The binder covers a patch of a bacterial nuclear transport factor 2 family protein where a helix runs beside several strands. Oily side chains share this surface with acidic groups and lysines. The binder itself is a helical minibinder of 78 residues.

Target sequence: MKKIITILFLANLSLSGFSQSIQNYKIKTTSNAEDRTMMLDILRANLYQEFEQELVFVVNHLKVGNNYAWFEGEAQRKDRQEIILPNYDYDCCHVEALFKKINGKWYLVKSGAFSTDVWWDGIWEDHEDAPRAIFN

Starting binder: SEEEERRRYLMKIYFYMLINEMFLAAEDGKSEEEIIAIGREKAVKMREKGLSEDQILEVIQAAVEYLNSDSAEDPFDN

The two are predicted to dock like this:
């Protein structure tokens, strides 16, 4: 009797403590603002390394699940000037990024900016624990 | 001041560069010496951008402390 009740209680706690749903972070809300801002700040810093320009994003896609996030967006300079690209082989202004949350902290796992091809095609094959739904 | 705001922004930018690059290096099995080298490379860049030695040390120390802690607070978020 006690053993069965304890097992059922622990199972209920486990289920209630772990949500595996896909969350949509495209629109900033009070509940997602901290995580959303952190991911975008990390991405801005990563792009600053190559382009040395202060960017802001139009967020077209940001979905979160199982401690992964997939971002698709368009970069704009904060000063509203045209983004300076290194050469003709860049295609302004789309940006894509995969993030992973580890120990409560977001990290940028892979990103691409202003690419002329679909560099991220098949990325889910290299990250099998990422829910396919975050890419859709 | 406008210059102080620019330097503050750069500290935040380099903090995020450091935490991400150092984390990925550690995940990739890089040595402690290799991870320290990331800090030295970013220090050169920060100096070129006009950050003081004290500001550079503050950024690097904050990045290492962030990576070693359970907290996800951004020390340069102002």
């Amino acid at each position: 009797m006690k053993k069965i009740i304890t097992i059922l209680f622990l199972a209920n706690l486990s289920l209630s403590g772990f949500s595996q749903s896909i969350q949509n972070y495209k629109i900033k809300t009070t509940s997602n603002a901290e995580d959303r801002t952190m991911m975008l700040d990390i991405l801005r810093a990563n792009l600053y390394q190559e382009f040395e320009q202060e960017l802001v994003f139009v967020v077209n896609h940001l979905k979160v699940g199982n401690n992964y996030a997939w971002f698709e967006g368009e970069a704009q300079r904060k000063d509203r000037q045209e983004i300076i690209l290194p050469n003709y082989d860049y295609d302004c202004c789309h940006v894509e990024a995969l993030f992973k949350k580890i120990n409560g902290k977001w990290y940028l796992v892979k990103s691409g900016a202003f690419s002329t091809d679909v560099w991220w095609d098949g990325i889910w094959e290299d990250h099998e624990d990422a829910p396919r739904a975050i890419f859709n | 001041s406008e210059e102080e705001e620019r330097r503050r922004y750069l500290m935040k930018i380099y903090f995020y560069m450091l935490i991400n690059e150092m984390f990925l290096a550690a995940e990739d099995g890089k040595s402690e010496e290799e991870i320290i080298a990331i800090g030295r490379e970013k220090a050169v860049k920060m100096r070129e951008k006009g950050l003081s030695e004290d500001q550079i040390l503050e950024v690097i120390q904050a990045a290492v402390e962030y990576l070693n802690s359970d907290s996800a607070e951004d020390p340069f978020d102002n």

The structures and binding changes described here all come from computation, and none has been measured. Each round makes a substitution in the parent sequence, meaning the best design so far, and only an improvement is carried forward.

## Round 1: Phe23

What happens with tyrosine in place of Phe23, on the binder's first helix?

Result: The variant is predicted to bind more weakly. Either ring rests against the target's Ile102 and Tyr107, so the contacts offer no clear cause. The added hydroxyl may be unwelcome in these largely nonpolar surroundings.

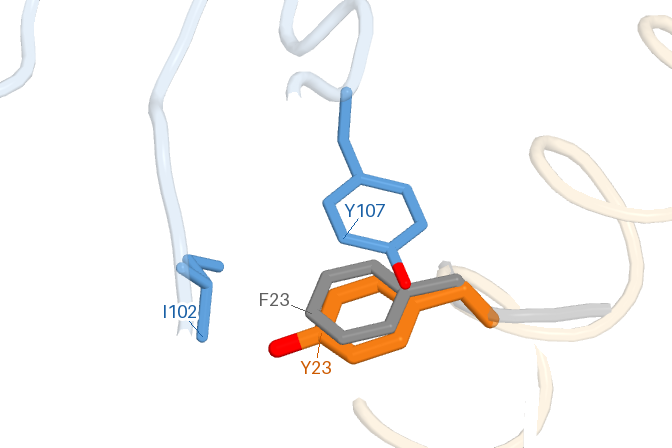
Tyrosine (orange) in place of Phe23 (gray), with the target's Ile102 and Tyr107 (blue). Dashes in these pictures mark polar contacts in a single prediction; the text goes by what most predictions agree on, which may be fewer bonds.

## Round 2: Ser69

How does the binder fare with aspartate in place of Ser69, in the loop after its third helix?

Result: Predicted binding is weaker. The backbone hydrogen bond to the target's Lys105 survives. Elsewhere, the binder's Asp77 approaches the target's Glu34, while its Asp74 leaves the target's Asp41. Another negative charge may suit this already acidic loop poorly.

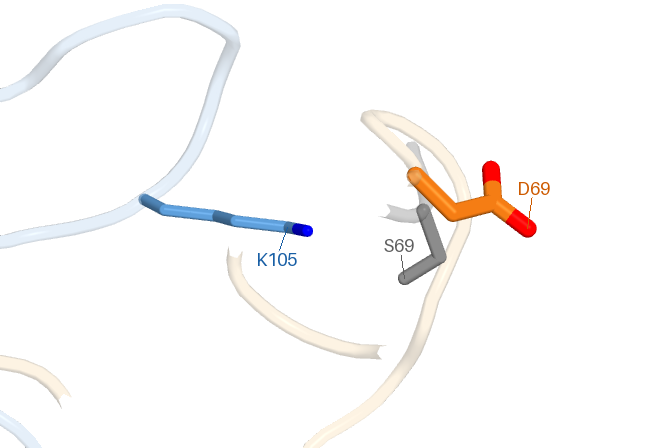
Aspartate in place of Ser69, with the target's Lys105.

## Round 3: Tyr66

What about glutamine in place of Tyr66, on the binder's third helix?

Result: This design is predicted to bind far more weakly. Tyrosine touches the target's Met38 and Lys105, with a backbone hydrogen bond to the latter, whereas glutamine merely leans on Lys105. The binder shifts, picking up other contacts but losing hydrogen bonds from its Lys42 and Ser69. The ring probably helps seat it.

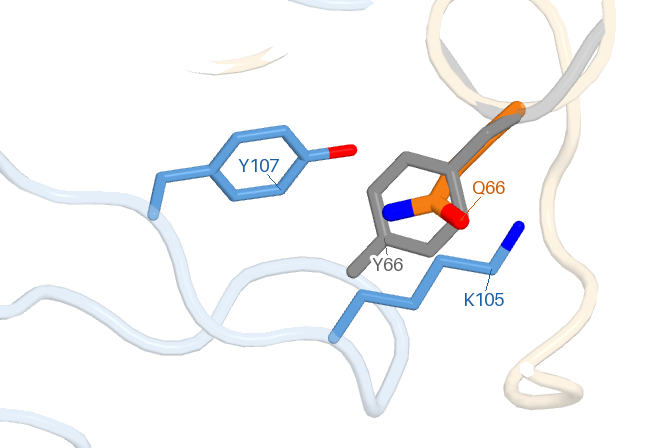
Glutamine in place of Tyr66, with the target's Lys105 and Tyr107 and the old binder overlaid on the new pose.

## Round 4: Ser69

What does glutamate in place of Ser69 do in the binder's loop?

Result: It weakens predicted binding. The backbone hydrogen bond to the target's Lys105 remains, and, like aspartate, glutamate forms no salt bridge with that lysine. It may bring the costs of a charge without the reward.

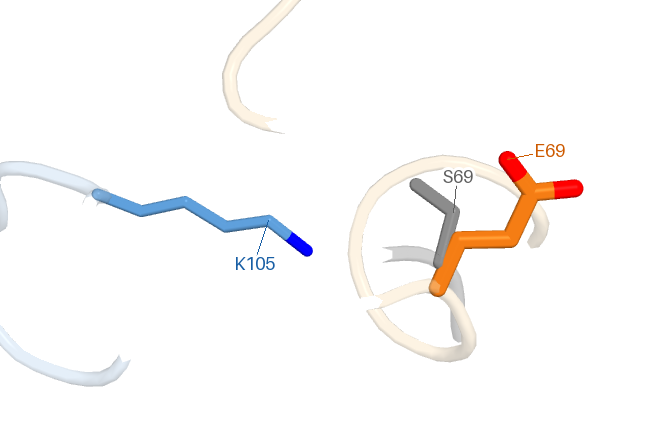
Glutamate in place of Ser69, beside the target's Lys105.

## Round 5: Glu21

How does a charge reversal on the binder's first helix, lysine in place of Glu21, play out?

Result: Much weaker binding is predicted. Glutamate hydrogen bonds to the target's Gln49, which lysine only grazes. Lysine cannot accept a hydrogen bond from the glutamine's amide, a likely reason for the drop.

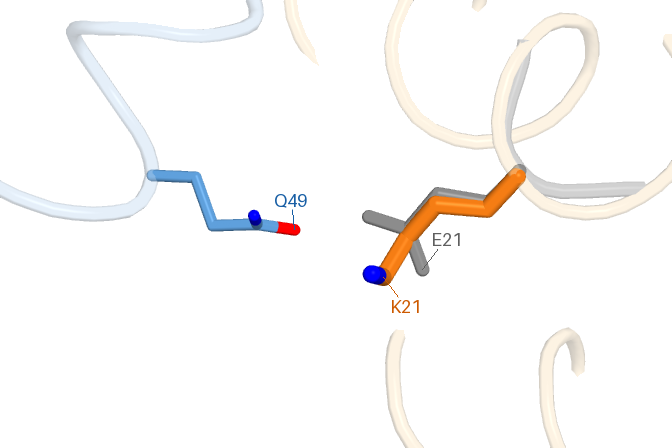
Lysine in place of Glu21, with the target's Gln49.

## Round 6: Tyr66

What if the binder's third helix carries a larger ring, tryptophan in place of Tyr66?

Result: The binder is expected to bind more weakly. Tryptophan keeps the backbone hydrogen bond and packing with the target's Lys105, but trades Met38 for Tyr107. The penalty is milder than with glutamine, suggesting that an aromatic ring matters and that tyrosine's shape fits better.

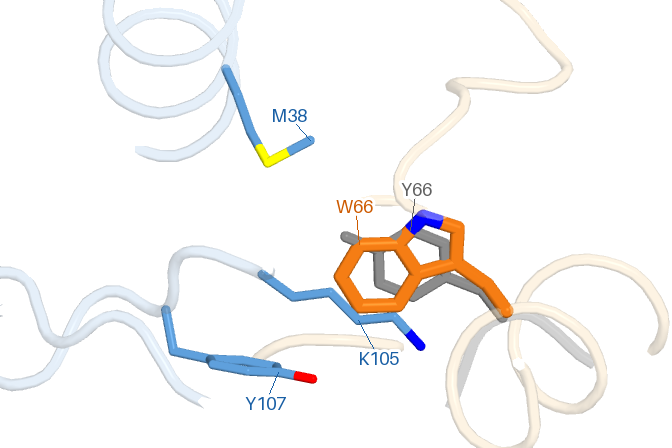
Tryptophan in place of Tyr66, with the target's Met38, Lys105 and Tyr107.

## Round 7: Glu53

Does aspartate in place of Glu53, a shorter acid on the binder's third helix, change anything?

Result: The variant is predicted to bind more weakly. Neither residue has a lasting contact with the target. The binder's Tyr16 loses touch with the target's Met38, but the contacts do not show how the two changes connect.

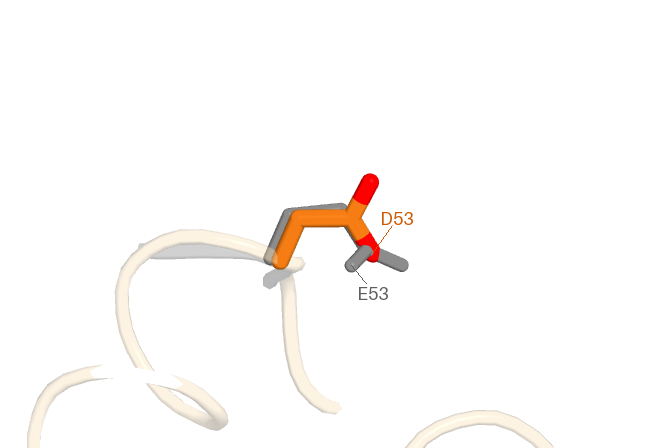
Aspartate in place of Glu53, with no target residue near enough to draw.

## Round 8: Tyr16

What follows from asparagine in place of Tyr16, midway along the binder's first helix?

Result: The design is predicted to bind more tightly and becomes the parent sequence. Asparagine gives up tyrosine's contact with the target's Met38 but stays against Asp41 and Ile42, and the binder's Asn20 now reaches Ile42 too. A compact polar side chain may sit more comfortably beside the charged Asp41.

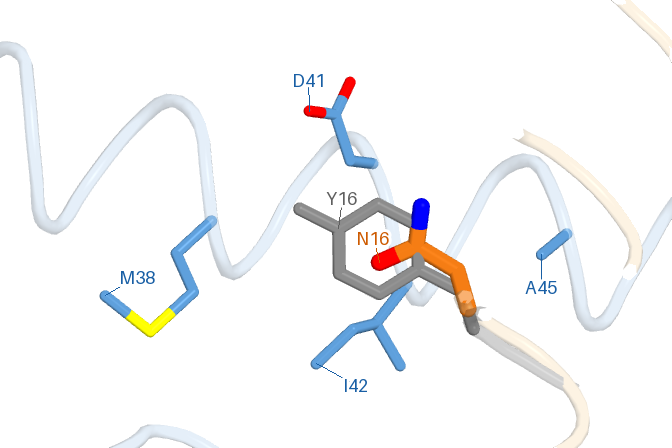
Asparagine in place of Tyr16, with the target's Met38, Asp41, Ile42 and Ala45.

## Round 9: Ile13

How does the same binder helix respond to arginine in place of Ile13?

Result: Predicted binding is far weaker. Isoleucine nestles against the target's Ala45 and Tyr48. The arginine variant cannot be placed reliably on the target, so its contacts are unknown, but a long, charged side chain plausibly disrupts this nonpolar fit.

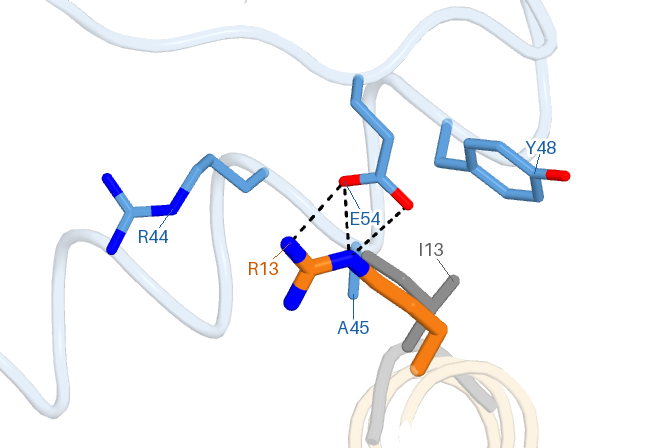
Arginine in place of Ile13, with the target's Arg44, Ala45, Tyr48 and Glu54.

## Round 10: Leu10

What is the effect of lysine in place of Leu10, one turn earlier in the binder?

Result: This variant is predicted to bind more weakly. Leucine lies against the target's Tyr48, while lysine hardly reaches it, and the binder's Tyr9 also loses contact with that ring. A branched, oily side chain seems to cover it better.

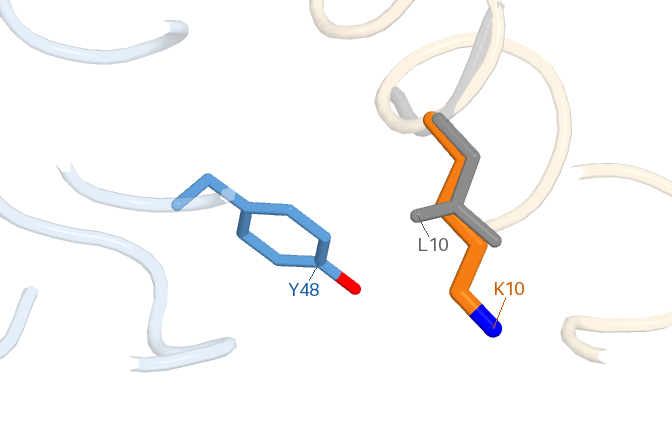
Lysine in place of Leu10, with the target's Tyr48.

## Round 11: Ser69

What about threonine in place of Ser69 in the binder's loop?

Result: Predicted binding is about the same, so serine stays. The backbone hydrogen bond to the target's Lys105 persists. Set beside the acidic variants, this suggests that a small, neutral side chain suits the position.

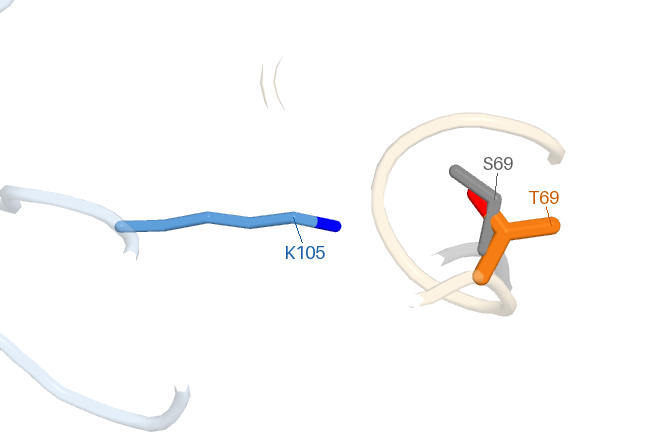
Threonine in place of Ser69, with the target's Lys105.

## Round 12: Lys12

What happens with glycine in place of Lys12, which removes a side chain from the binder's first helix?

Result: The design is expected to bind about as tightly as the parent sequence, which keeps its lysine. The salt bridge to the target's Asp41 disappears and the binder shifts. That bridge may add little, as often happens when water competes for the charges.

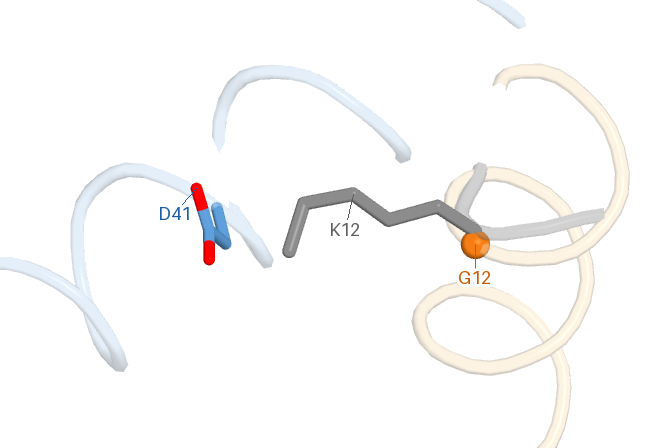
Glycine in place of Lys12, with the target's Asp41.

## Round 13: Tyr9

How does leucine in place of Tyr9 fare on the binder's first helix?

Result: Computed binding is essentially unchanged, and tyrosine is retained. Tyrosine touches the target's Tyr48 and Glu54, and leucine only Glu54. Reaching Tyr48 from this position appears dispensable.

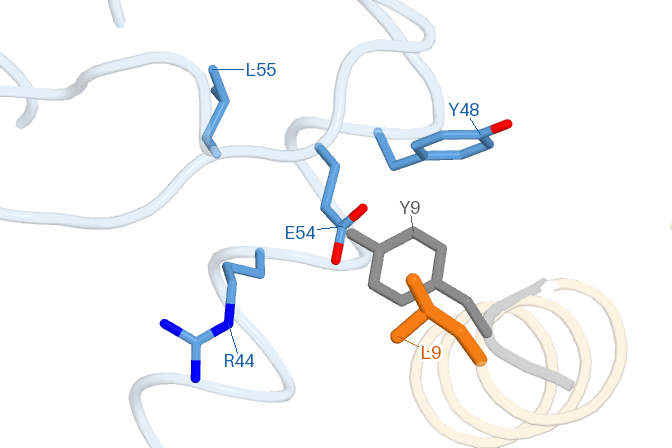
Leucine in place of Tyr9, with the target's Arg44, Tyr48, Glu54 and Leu55.

## Round 14: Asn16

What does isoleucine in place of Asn16 do in the middle of that binder helix?

Result: The variant is predicted to bind far more weakly. Asparagine meets the target's Asp41 and Ile42, whereas isoleucine meets Ile42 and Ala45, and the binder's Asn20 loses its hold on Ile42. With tyrosine also ranking below asparagine, the site seems to prefer a small polar group to hydrophobic bulk.

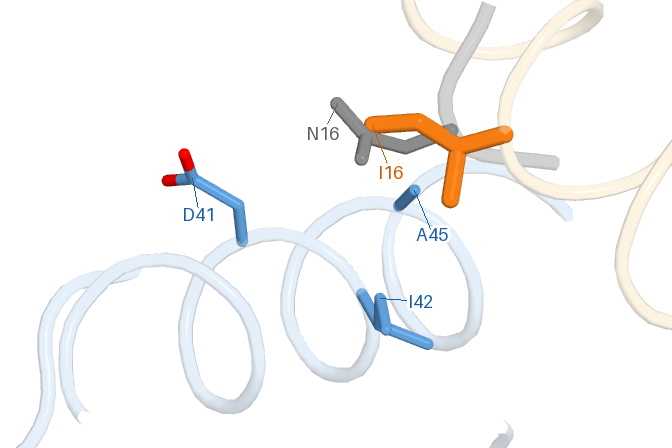
Isoleucine in place of Asn16, with the target's Asp41, Ile42 and Ala45.

## Round 15: Asp74

What if the binder's loop has glutamate in place of Asp74?

Result: Weaker binding is predicted. The longer acid reaches the target's Met38 but remains near the like charge of Asp41, and the binder's Tyr9 parts from the target's Tyr48. The new contact apparently does not make up for the disturbance.

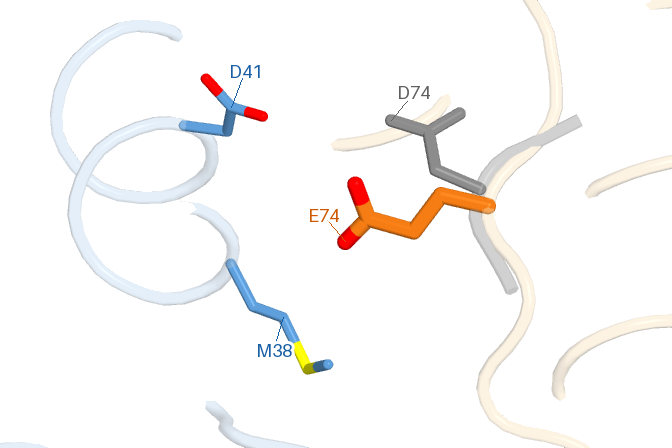
Glutamate in place of Asp74, with the target's Met38 and Asp41 and the old binder overlaid on the new pose.

## Round 16: Ala72

How does threonine in place of Ala72 affect the same binder loop?

Result: This design is predicted to bind more tightly and takes over as the parent sequence. Alanine only brushes the target's Met38, Gly104 and Lys105. Threonine hydrogen bonds to the target's Glu34 and settles against Met38. Having both a hydroxyl and a methyl group probably suits it to these unlike neighbors.

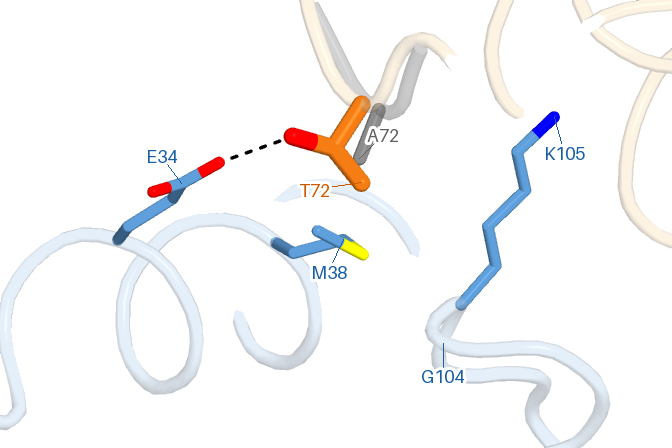
Threonine in place of Ala72, with the target's Glu34, Met38, Gly104 and Lys105.

## Round 17: Ser69

With Asn16 and Thr72 now in the binder, what does glutamate in place of Ser69 do?

Result: Predicted binding is much weaker, a larger setback than in round 4. The backbone hydrogen bond to the target's Lys105 again holds. An acid still seems ill suited here, though the contacts do not explain the size of the loss.

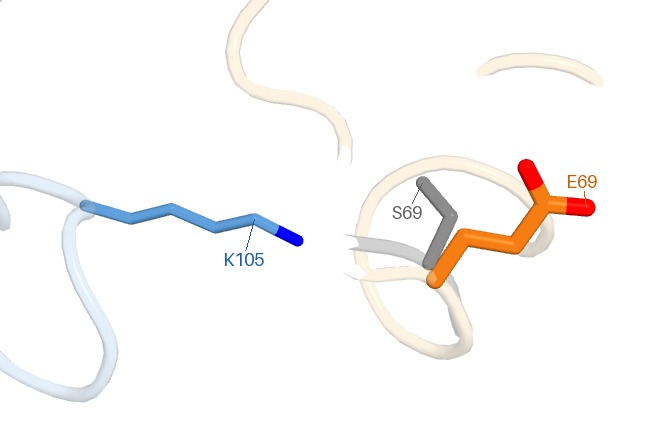
Glutamate in place of Ser69, shown with the target's Lys105.

## Round 18: Glu5

What comes of arginine in place of Glu5, near the start of the binder's first helix?

Result: The variant is predicted to bind more tightly, and the substitution is kept. Glutamate has no stable partner on the target, while arginine forms a salt bridge with the target's Glu54. That attraction appears to outweigh any repulsion from the target's nearby Lys78.

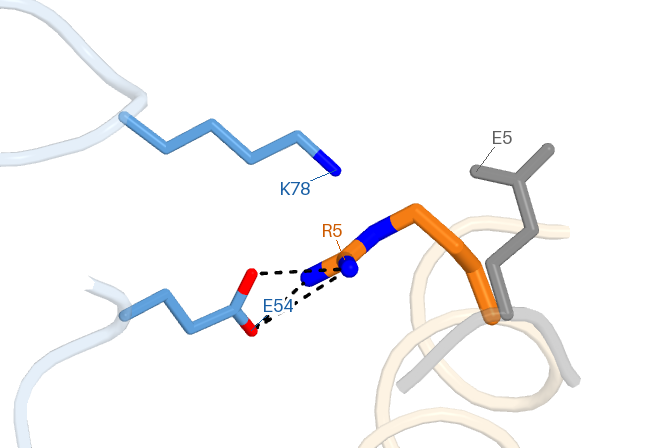
Arginine in place of Glu5, with the target's Glu54 and Lys78.

## The final design

The best design overall carries arginine in place of Glu5, asparagine in place of Tyr16 and threonine in place of Ala72. It is predicted to bind far more tightly than the starting binder, and its interface is modelled with confidence.

Final binder: SEEERRRRYLMKIYFNMLINEMFLAAEDGKSEEEIIAIGREKAVKMREKGLSEDQILEVIQAAVEYLNSDSTEDPFDN

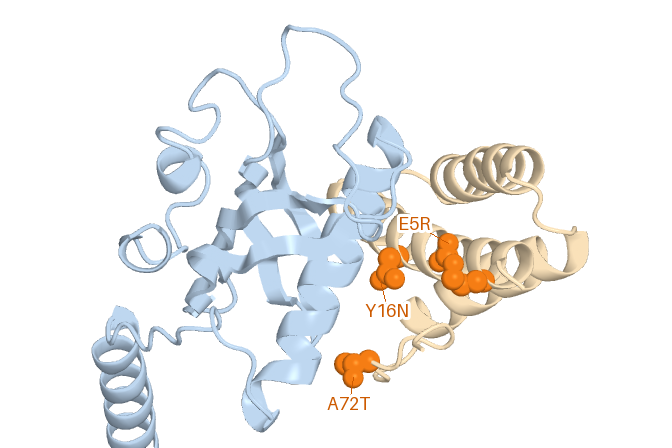
The final complex, with the target in pale blue, the binder in pale orange and the side chains that differ from the start as orange spheres.

## What this target wants from a binder

Along the binder's first helix, the predictions favor nonpolar side chains at three sites: Leu10 and Ile13 against the target's Tyr48, and Phe23 against its Ile102 and Tyr107. They favor polar partners elsewhere on that helix, with a compact Asn16 beside the target's Asp41, Glu21 hydrogen bonding to its Gln49, and Arg5 pairing with its Glu54. The binder's Tyr9 and Lys12 tolerate the replacements tried.

Toward the binder's other end, the predictions favor Tyr66 against the target's Lys105, a small neutral residue at position 69, and Thr72 reaching the target's Glu34 and Met38. They argue against positive charge at binder positions 10, 13 and 21, acids at 69, a longer acid at 74, hydrophobic bulk at 16, an added hydroxyl at 23 and loss of the ring at 66.